Designing a nanobody against an HD domain protein

The target is an HD domain protein from Syntrophorhabdus.

Target sequence: MMRRGIGTYRLNRTESRIFRLARPYLQVRDNELHAQNAVEFALKLLTFYDAERAVVIPAMILHDVGWSRVSEEITRKASRPHGDRQLARVHEAEGVKIGRKILEEVGYDEIRTAEILAIIDGHDTRDETLSINDRIVKDSDKLTRFAKNFWFWTGQLPMEPEELAGTLEGMIDQWFFLPESKEMARVEIARRRLEMDNRDVAPK

Starting nanobody, numbered sequentially along the chain: EVQLVESGGGLVQAGGSLGLSCSASGLTISRFPMGWYRQAPGKQREFVARIWPRGSTDYADTVKGRFTISRDNAKNTVYLQMNSLKPEDTAVYYCSSGLESSFAYWGQGTLVTVSS

A model of the two together, with the target as the first chain:
Amino acid sequence: MMRRGIGTYRLNRTESRIFRLARPYLQVRDNELHAQNAVEFALKLLTFYDAERAVVIPAMILHDVGWSRVSEEITRKASRPHGDRQLARVHEAEGVKIGRKILEEVGYDEIRTAEILAIIDGHDTRDETLSINDRIVKDSDKLTRFAKNFWFWTGQLPMEPEELAGTLEGMIDQWFFLPESKEMARVEIARRRLEMDNRDVAPK
Amino acid sequence: EVQLVESGGGLVQAGGSLGLSCSASGLTISRFPMGWYRQAPGKQREFVARIWPRGSTDYADTVKGRFTISRDNAKNTVYLQMNSLKPEDTAVYYCSSGLESSFAYWGQGTLVTVSS
Repeated sequence: MMRRGIGTYRLNRTESRIFRLARPYLQVRDNELHAQNAVEFALKLLTFYDAERAVVIPAMILHDVGWSRVSEEITRKASRPHGDRQLARVHEAEGVKIGRKILEEVGYDEIRTAEILAIIDGHDTRDETLSINDRIVKDSDKLTRFAKNFWFWTGQLPMEPEELAGTLEGMIDQWFFLPESKEMARVEIARRRLEMDNRDVAPK
Repeated sequence: EVQLVESGGGLVQAGGSLGLSCSASGLTISRFPMGWYRQAPGKQREFVARIWPRGSTDYADTVKGRFTISRDNAKNTVYLQMNSLKPEDTAVYYCSSGLESSFAYWGQGTLVTVSS
């Protein structure tokens, strides 16, 4: 099945080509679906902020391609709460290499390529943001934790869903850079809590 | 405002012991995964130990059996007991709370130096 638990979004021609070239590197850990969800959040945030789509969307598509070059054990250790930043750096460095190749293949603008790669190189480990573009990328990635990744984490962590929801809510005001990201996060957590109250199992 | 303040660092001889504390304000430590990380000169910050809201713990392979993370929820304080210290344990130790490195609060760090 090509579509699983995703919303609708539209990529332009160049972005679609970047995605097709990235897809082989997104076949681990449902990273293709994660990238699609992160892009959907980024497209929403782009409607609220004066940022450059030509930087943000390629960065979102490419940000996790580096996980294709690391072992599954390292990926698990780096992706969990309090994950090892040194292990997370590996996927960022590999992502820069893969991203460069893809952006060069499509003949992407050199200045935008440099910014995209700088955003990828630290998207999980650099606390400081480089620009409004980088803020959108970081916030969009974080938002997936409140949506797609929520039920995945409840299966991977020694935390009950209520504990995870409480922890995520407590982090909203400090960890998101943009006001609209915070509002989106509150909406997503409210949805997850309704799912818990219904005792229905979230789609796997 | 969330603040995490580490204390207890210092100079210690190899084979010795040292206890670190992390006093938290602005969050309730029993609701967050809490952890210790360290950064040696010229190296990237690395995971040391973690305690989950329910009290279970994880350790880096390099410190298992020598280090113990614990907490006192009434004092809102997390501890790291370090035994059988080695020169390679020399680092700045950071207290952290949150779900990922990009979702974490961090303290200022406390220096631990282990002499040979």

All structures and binding outcomes here are computed, and none has been tested by experiment.

The first design makes three substitutions: P to T at position 53, G to S at position 98 and L to I at position 99. The predicted complex seems more loosely bound, so the starting nanobody remains the running best. Originally, P53 in CDR2 rests on the target's M159, while in CDR3, G98 grazes the target's M171 and L99 lies against its L164, T167 and L168. The variant has no reliable pose. Isoleucine branches closer to the backbone than leucine and may fit this greasy helical surface poorly, but any of the three could be responsible.

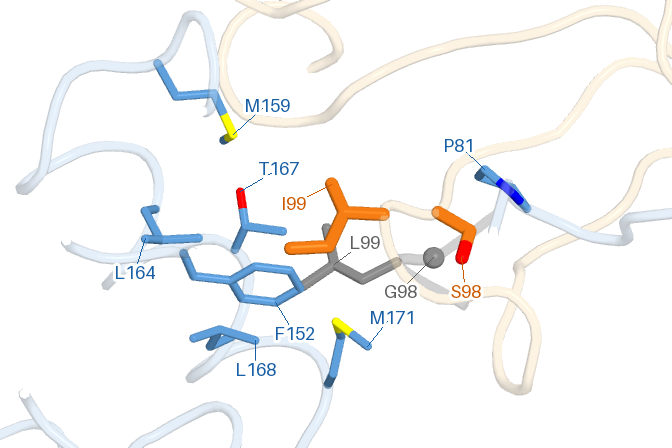
L to I at position 99 and G to S at position 98 near target L164, T167, L168 and M171, with old side chains gray, new ones orange and target residues blue. Only one of the repeated predictions is pictured each time, with dashes for its possible hydrogen bonds; the discussion ignores those that don't recur across predictions.

The next design has L to Y at position 99, S to G at position 101 and Y to F at position 105. Next to the running best, it is predicted to bind far worse, and its placement is uncertain. Tyrosine may be too large for the leucine's site, and glycine makes the loop floppier where S101 brushed the target's G83 and R85. Phenylalanine lacks the hydroxyl of Y105, a residue that hydrogen-bonded to the backbone of target G170.

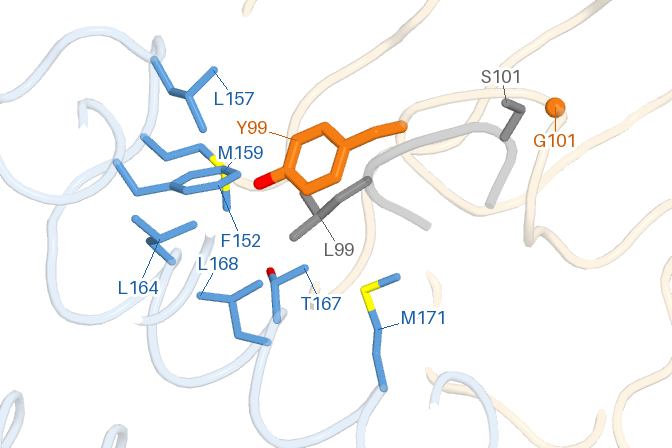
L to Y at position 99 and S to G at position 101, with target L164, T167, L168 and M171.

A lone substitution, S to A at position 96, comes out worse than the running best in predicted binding. S96, at the base of CDR3, has no persistent contact with the target, and the variant cannot be placed with confidence. The contacts do not explain this loss.

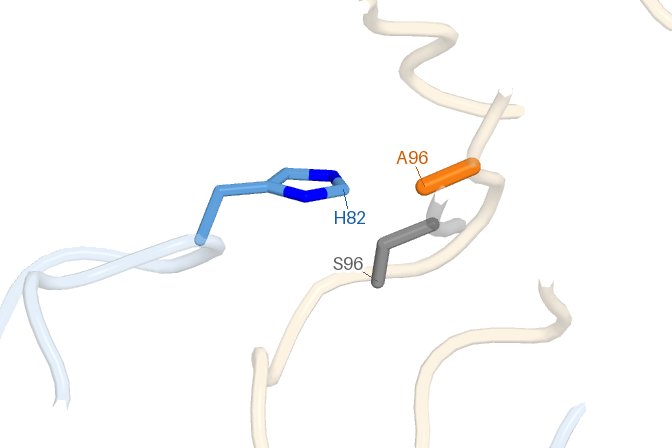
S to A at position 96, with target H82.

After L to I at position 99, E to D at position 100 and S to P at position 101, predicted binding is much weaker. The binder's E100 formed a salt bridge with target R145. Aspartate keeps that charge on a shorter arm, while proline restricts the backbone next door. With three neighbours altered and no dependable pose, the cause stays open.

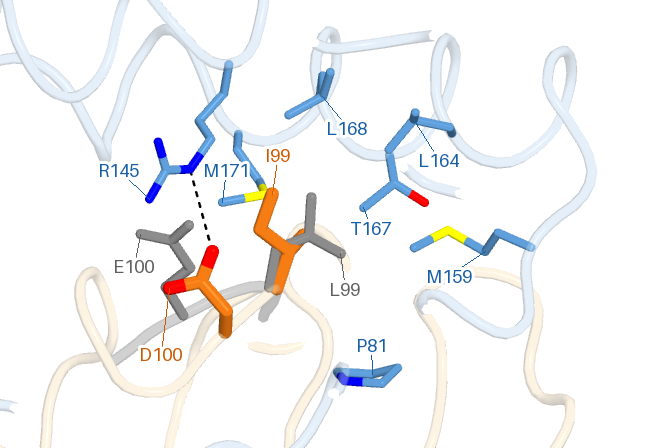
L to I at position 99 and E to D at position 100, with target R145, L164, T167 and L168.

The variant with F to H at position 32, G to S at position 35, R to H at position 50 and P to R at position 53 is dropped, as it is predicted to bind far worse. F32 in CDR1 covered the target's T167 and G170, R50 lay against target H82 and hydrogen-bonded to the backbone of P81, and G35 had no regular partner. No clear pose emerges. Putting more polar groups in place of F32 and P53 may cost hydrophobic contact.

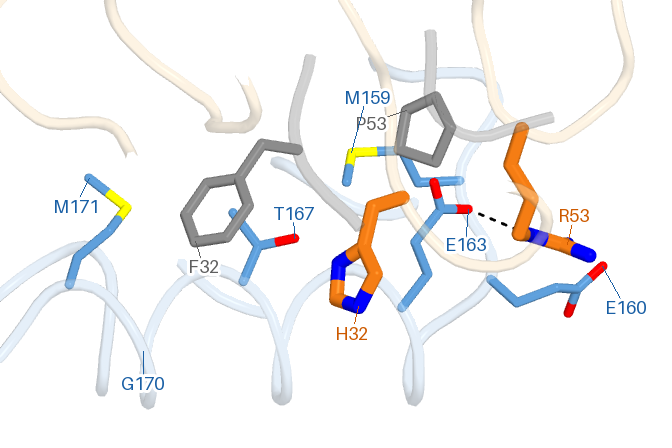
P to R at position 53 and F to H at position 32, with target M159, E163, T167 and G170.

The predicted effect of G to L at position 35, R to M at position 50 and E to D at position 100 is that binding gets weaker. Methionine cannot reproduce arginine's side-chain hydrogen bonding, and leucine adds bulk where there was none. The pose is again unresolved, so neither these possibilities nor the shorter acid can be singled out.

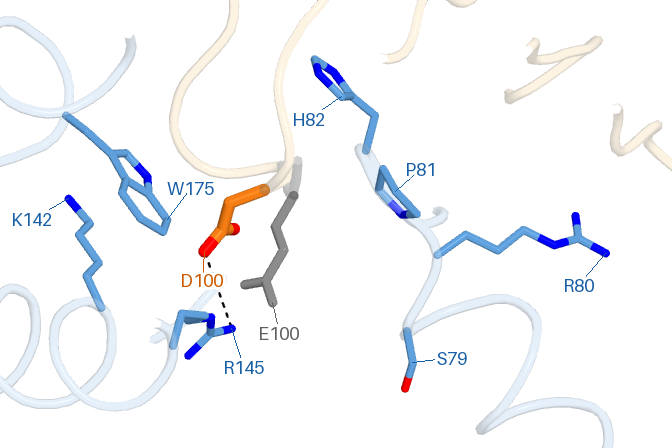
E to D at position 100, with target P81, H82, R145 and W175.

With P to K at position 33, S to P at position 96 and F to V at position 103, the modelled complex seems much more loosely bound and has no trustworthy arrangement. The binder's F103 lay among target K142, R145, M171 and W175, and P33 lightly touched M159 and T167. A charge beside that methionine could be costly, as could a proline in the strand entering CDR3.

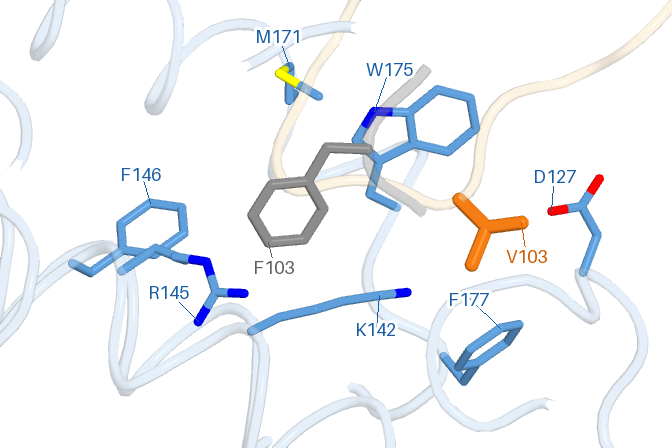
F to V at position 103, laid onto the earlier design's pose, with target K142, R145, M171 and W175.

Another design combines W to L at position 52, F to W at position 103, A to F at position 104 and Y to F at position 105. It is expected to bind far worse than the running best, and its position on the target is undetermined. W52 spanned the target's P81, L157, P158 and M159, a broad nonpolar surface that leucine probably covers less well. Larger rings at 103 and 104 might also crowd target M171 and W175.

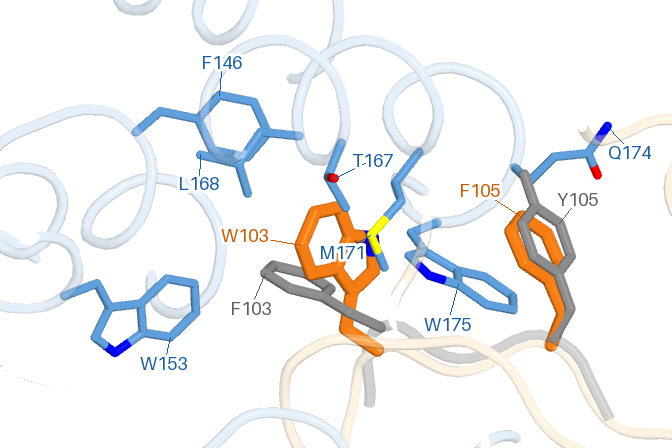
F to W at position 103 and Y to F at position 105, laid onto the earlier design's pose, with target M171, Q174 and W175.

On its own, F to P at position 103 comes out better in predicted binding and becomes the running best. Proline keeps none of the phenylalanine's contacts, but the binder's A104 now settles against target M171. Binder Q44 leaves target Q86, binder L99 leaves target L164, and binder R45 no longer sits near the like-charged target R85. Relief of that repulsion or a reshaped CDR3 may help, though the contacts explain the gain only partly.

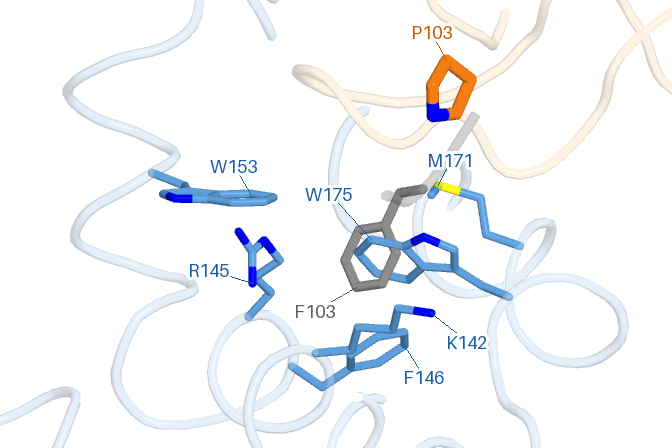
F to P at position 103, with target K142, R145, M171 and W175.

After F to Y at position 32, G to L at position 98, E to A at position 100 and S to E at position 101, computed binding is much weaker. Alanine cannot form the salt bridge to target R145, leucine adds bulk to the loop, and glutamate brings a charge where serine rested on target G83. Without a credible pose, these remain candidate explanations.

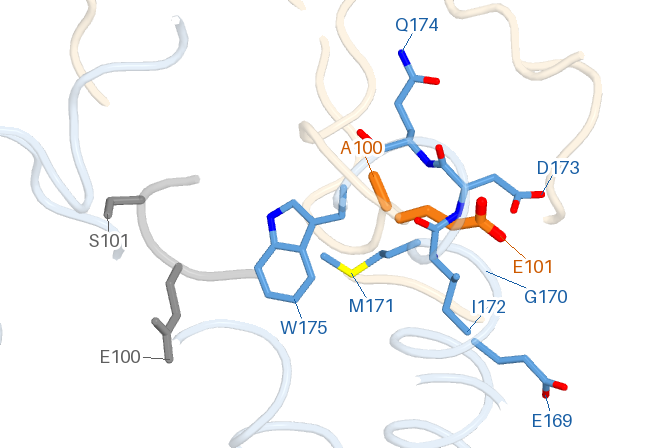
E to A at position 100 and S to E at position 101, laid onto the earlier design's pose, with target M171, Q174 and W175.

The variant with R to I at position 31, E to D at position 100 and S to V at position 101 is predicted to bind better and takes over as the running best. I31 retains the backbone hydrogen bond to target T167. D100 keeps the salt bridge to target R145, and adds contact with W175 and a backbone-to-backbone hydrogen bond with P81. V101 extends from target G83 to R85 and D124, its backbone hydrogen-bonding to R85. CDR3 appears to sit more snugly, though the credit is shared. Aspartate also appeared in two designs predicted to bind worse, so its value may depend on its neighbours.

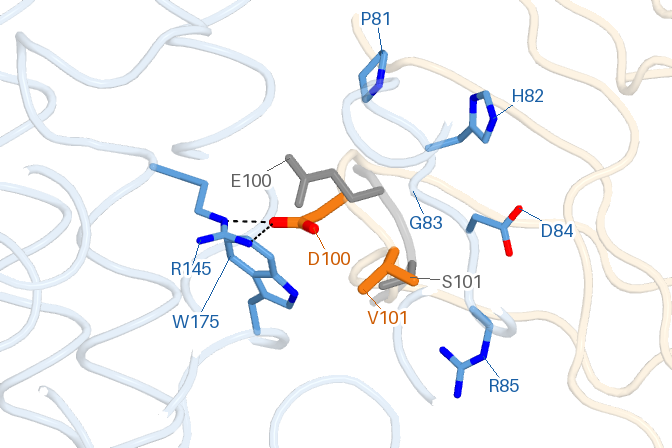
S to V at position 101 and E to D at position 100, with target P81, G83, R85, R145 and W175.

The expected effect of V to P at position 101 is that binding gets much weaker. Proline still touches target D124 but loses G83 and R85, including the hydrogen bond. The binder's D100 also loses its hold on target P81 and W175. Proline has no backbone NH and allows few conformations, which plausibly disrupts this whole stretch.

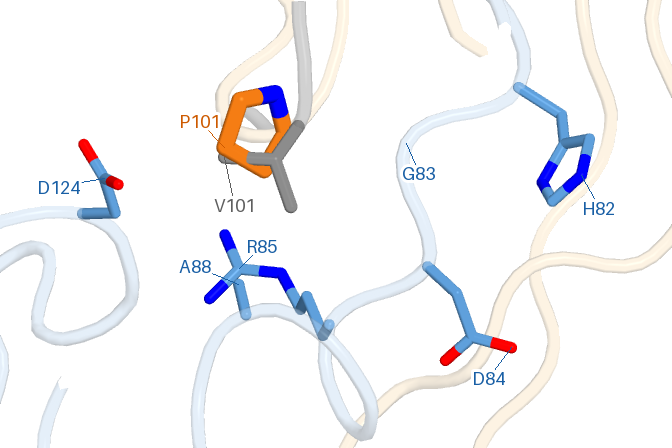
V to P at position 101, with target G83, R85 and D124.

With R to T at position 50, S to A at position 96, P to F at position 103 and A to S at position 104, the predicted complex seems much more tightly bound, making this the running best. The pose shifts. T50 withdraws from target H82 and only skims P81, while A96 and S104 both meet H82, with S104 hydrogen-bonding to its backbone. The restored F103 lies against target M171, Q174 and W175.

Elsewhere, the binder's P33 and R54 gain backbone hydrogen bonds to target H82 and E163, respectively, and F32 moves from target G170 to M171. Binder P33 leaves target T167, and binder F47 leaves H82. Removing the long arginine may let the histidine nestle into the nanobody, although no substitution is isolated here. A96 hurt on its own and replacing F103 once helped, so their worth seems to depend on the pose.

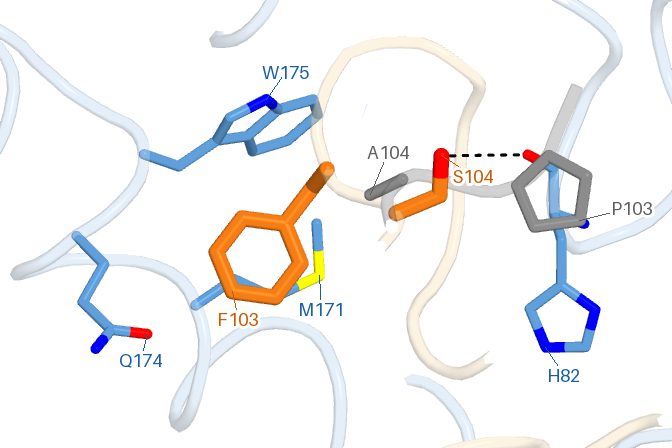
A to S at position 104 and P to F at position 103, with the old binder laid onto the new pose beside target H82, M171, Q174 and W175.

Next to the running best, the design with G to L at position 26, A to H at position 96 and S to Y at position 102 is predicted to bind far worse. L26 loses a faint contact with target Q174. Y102 reaches target D124 and R145 but gives up the serine's hydrogen bonds to W175. H96 still touches target H82, yet the binder's P33, Y37 and G98 all lose their hydrogen bonds to that residue, suggesting that extra bulk displaces it.

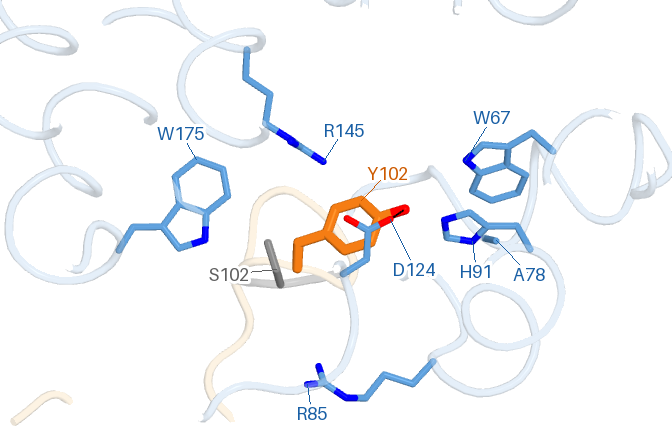
S to Y at position 102, with target D124, R145 and W175.

Taken alone, L to R at position 99 comes out far worse in predicted binding, with no convincing pose. The leucine sat among target P81, T167 and M171. Arginine would probably bury a charge on this largely nonpolar surface, close to the target's positive R145.

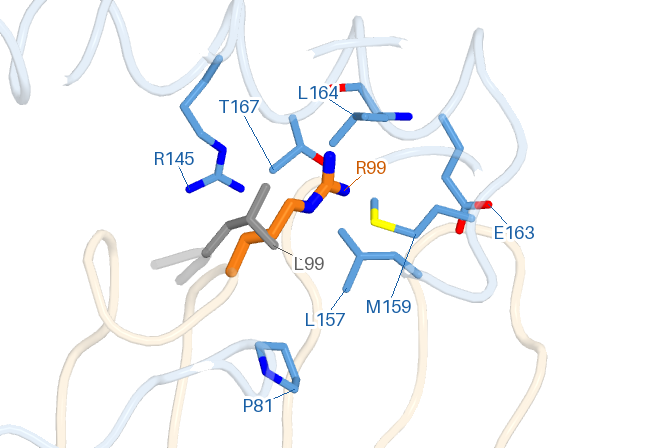
L to R at position 99, laid onto the earlier design's pose, with target P81, R145, M159 and T167.

After P to Y at position 33, W to I at position 52 and P to K at position 53, predicted binding is much weaker and the docking uncertain. All three original residues touched target M159. W52 also covered target P81 and P158, and the backbone of P33 bonded to H82. Losing the broad ring and both rigid prolines probably unsettles this cluster.

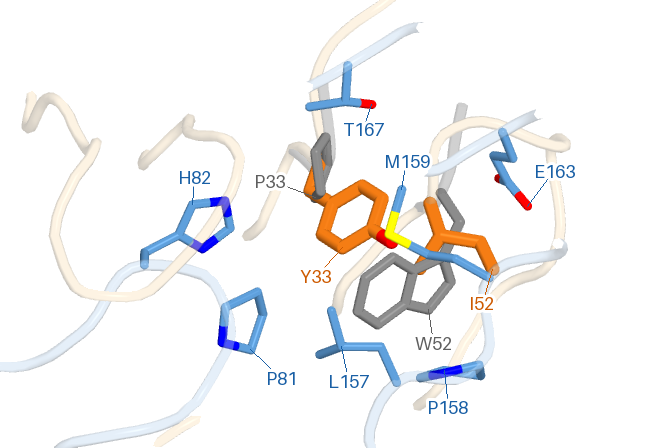
P to Y at position 33 and W to I at position 52, laid onto the earlier design's pose, with target P81, H82, P158 and M159.

The variant with G to I at position 98 is dropped, with far worse predicted binding. Isoleucine touches target P81 but loses the glycine's backbone hydrogen bond to H82. The binder's P33 and A96 also lose H82, and L99 loses target T167. New contacts from binder G26, F32 and F47 to target Q174, G170 and H82, respectively, do not compensate. Glycine seems to provide the room needed for a close approach.

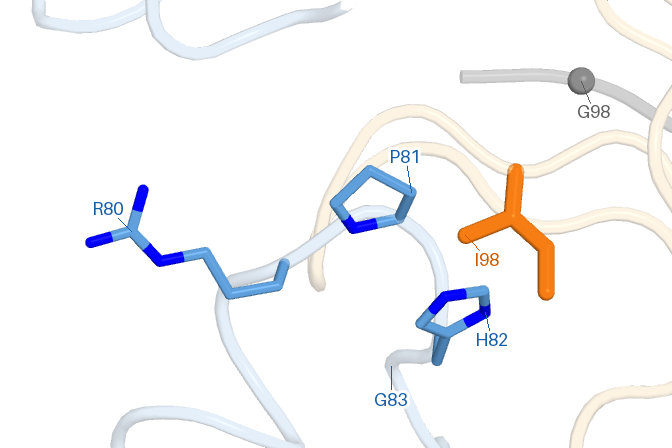
G to I at position 98, with target P81, H82 and G83.

The best design overall carries I31, T50, A96, D100, V101 and S104, with F103 restored. It has a confidently modelled interface and is predicted to bind far better than the start.

Final sequence: EVQLVESGGGLVQAGGSLGLSCSASGLTISIFPMGWYRQAPGKQREFVATIWPRGSTDYADTVKGRFTISRDNAKNTVYLQMNSLKPEDTAVYYCASGLDVSFSYWGQGTLVTVSS

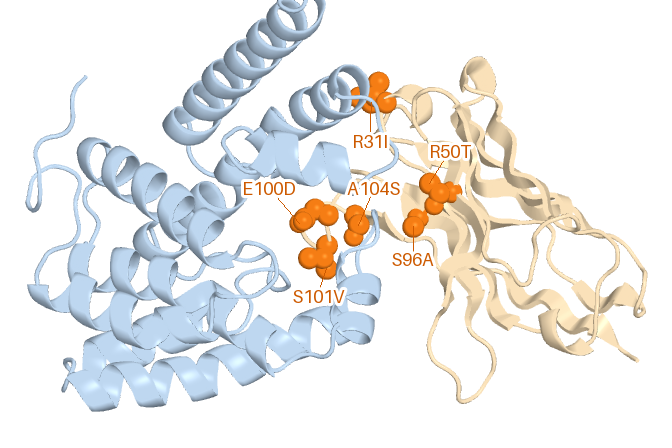
The final complex, with the target pale blue, the binder pale orange and side chains that differ from the start as orange spheres.

The predictions favor a binder that closely surrounds the target's H82. Small residues at 96, 98 and 104, with threonine at 50, appear to leave it room, while P33, Y37, G98 and S104 supply hydrogen bonds and framework W106 adds an aromatic contact. They also favor nonpolar side chains on the neighbouring surfaces: W52, P33 and P53 around target M159, F32 and L99 against T167 and M171, and, in this pose, F103 beside M171 and W175. In CDR3, the preferred combination is a short acid at 100 for target R145, valine at 101 against G83, R85 and D124, and serine at 102 for W175.

The clearest things to avoid, each predicted from a single substitution, are a bulky isoleucine at 98, a charged arginine at 99 and proline at 101. Enlarging 96 or 102 and shrinking W52 also look unfavorable, though that evidence comes only from combined substitutions.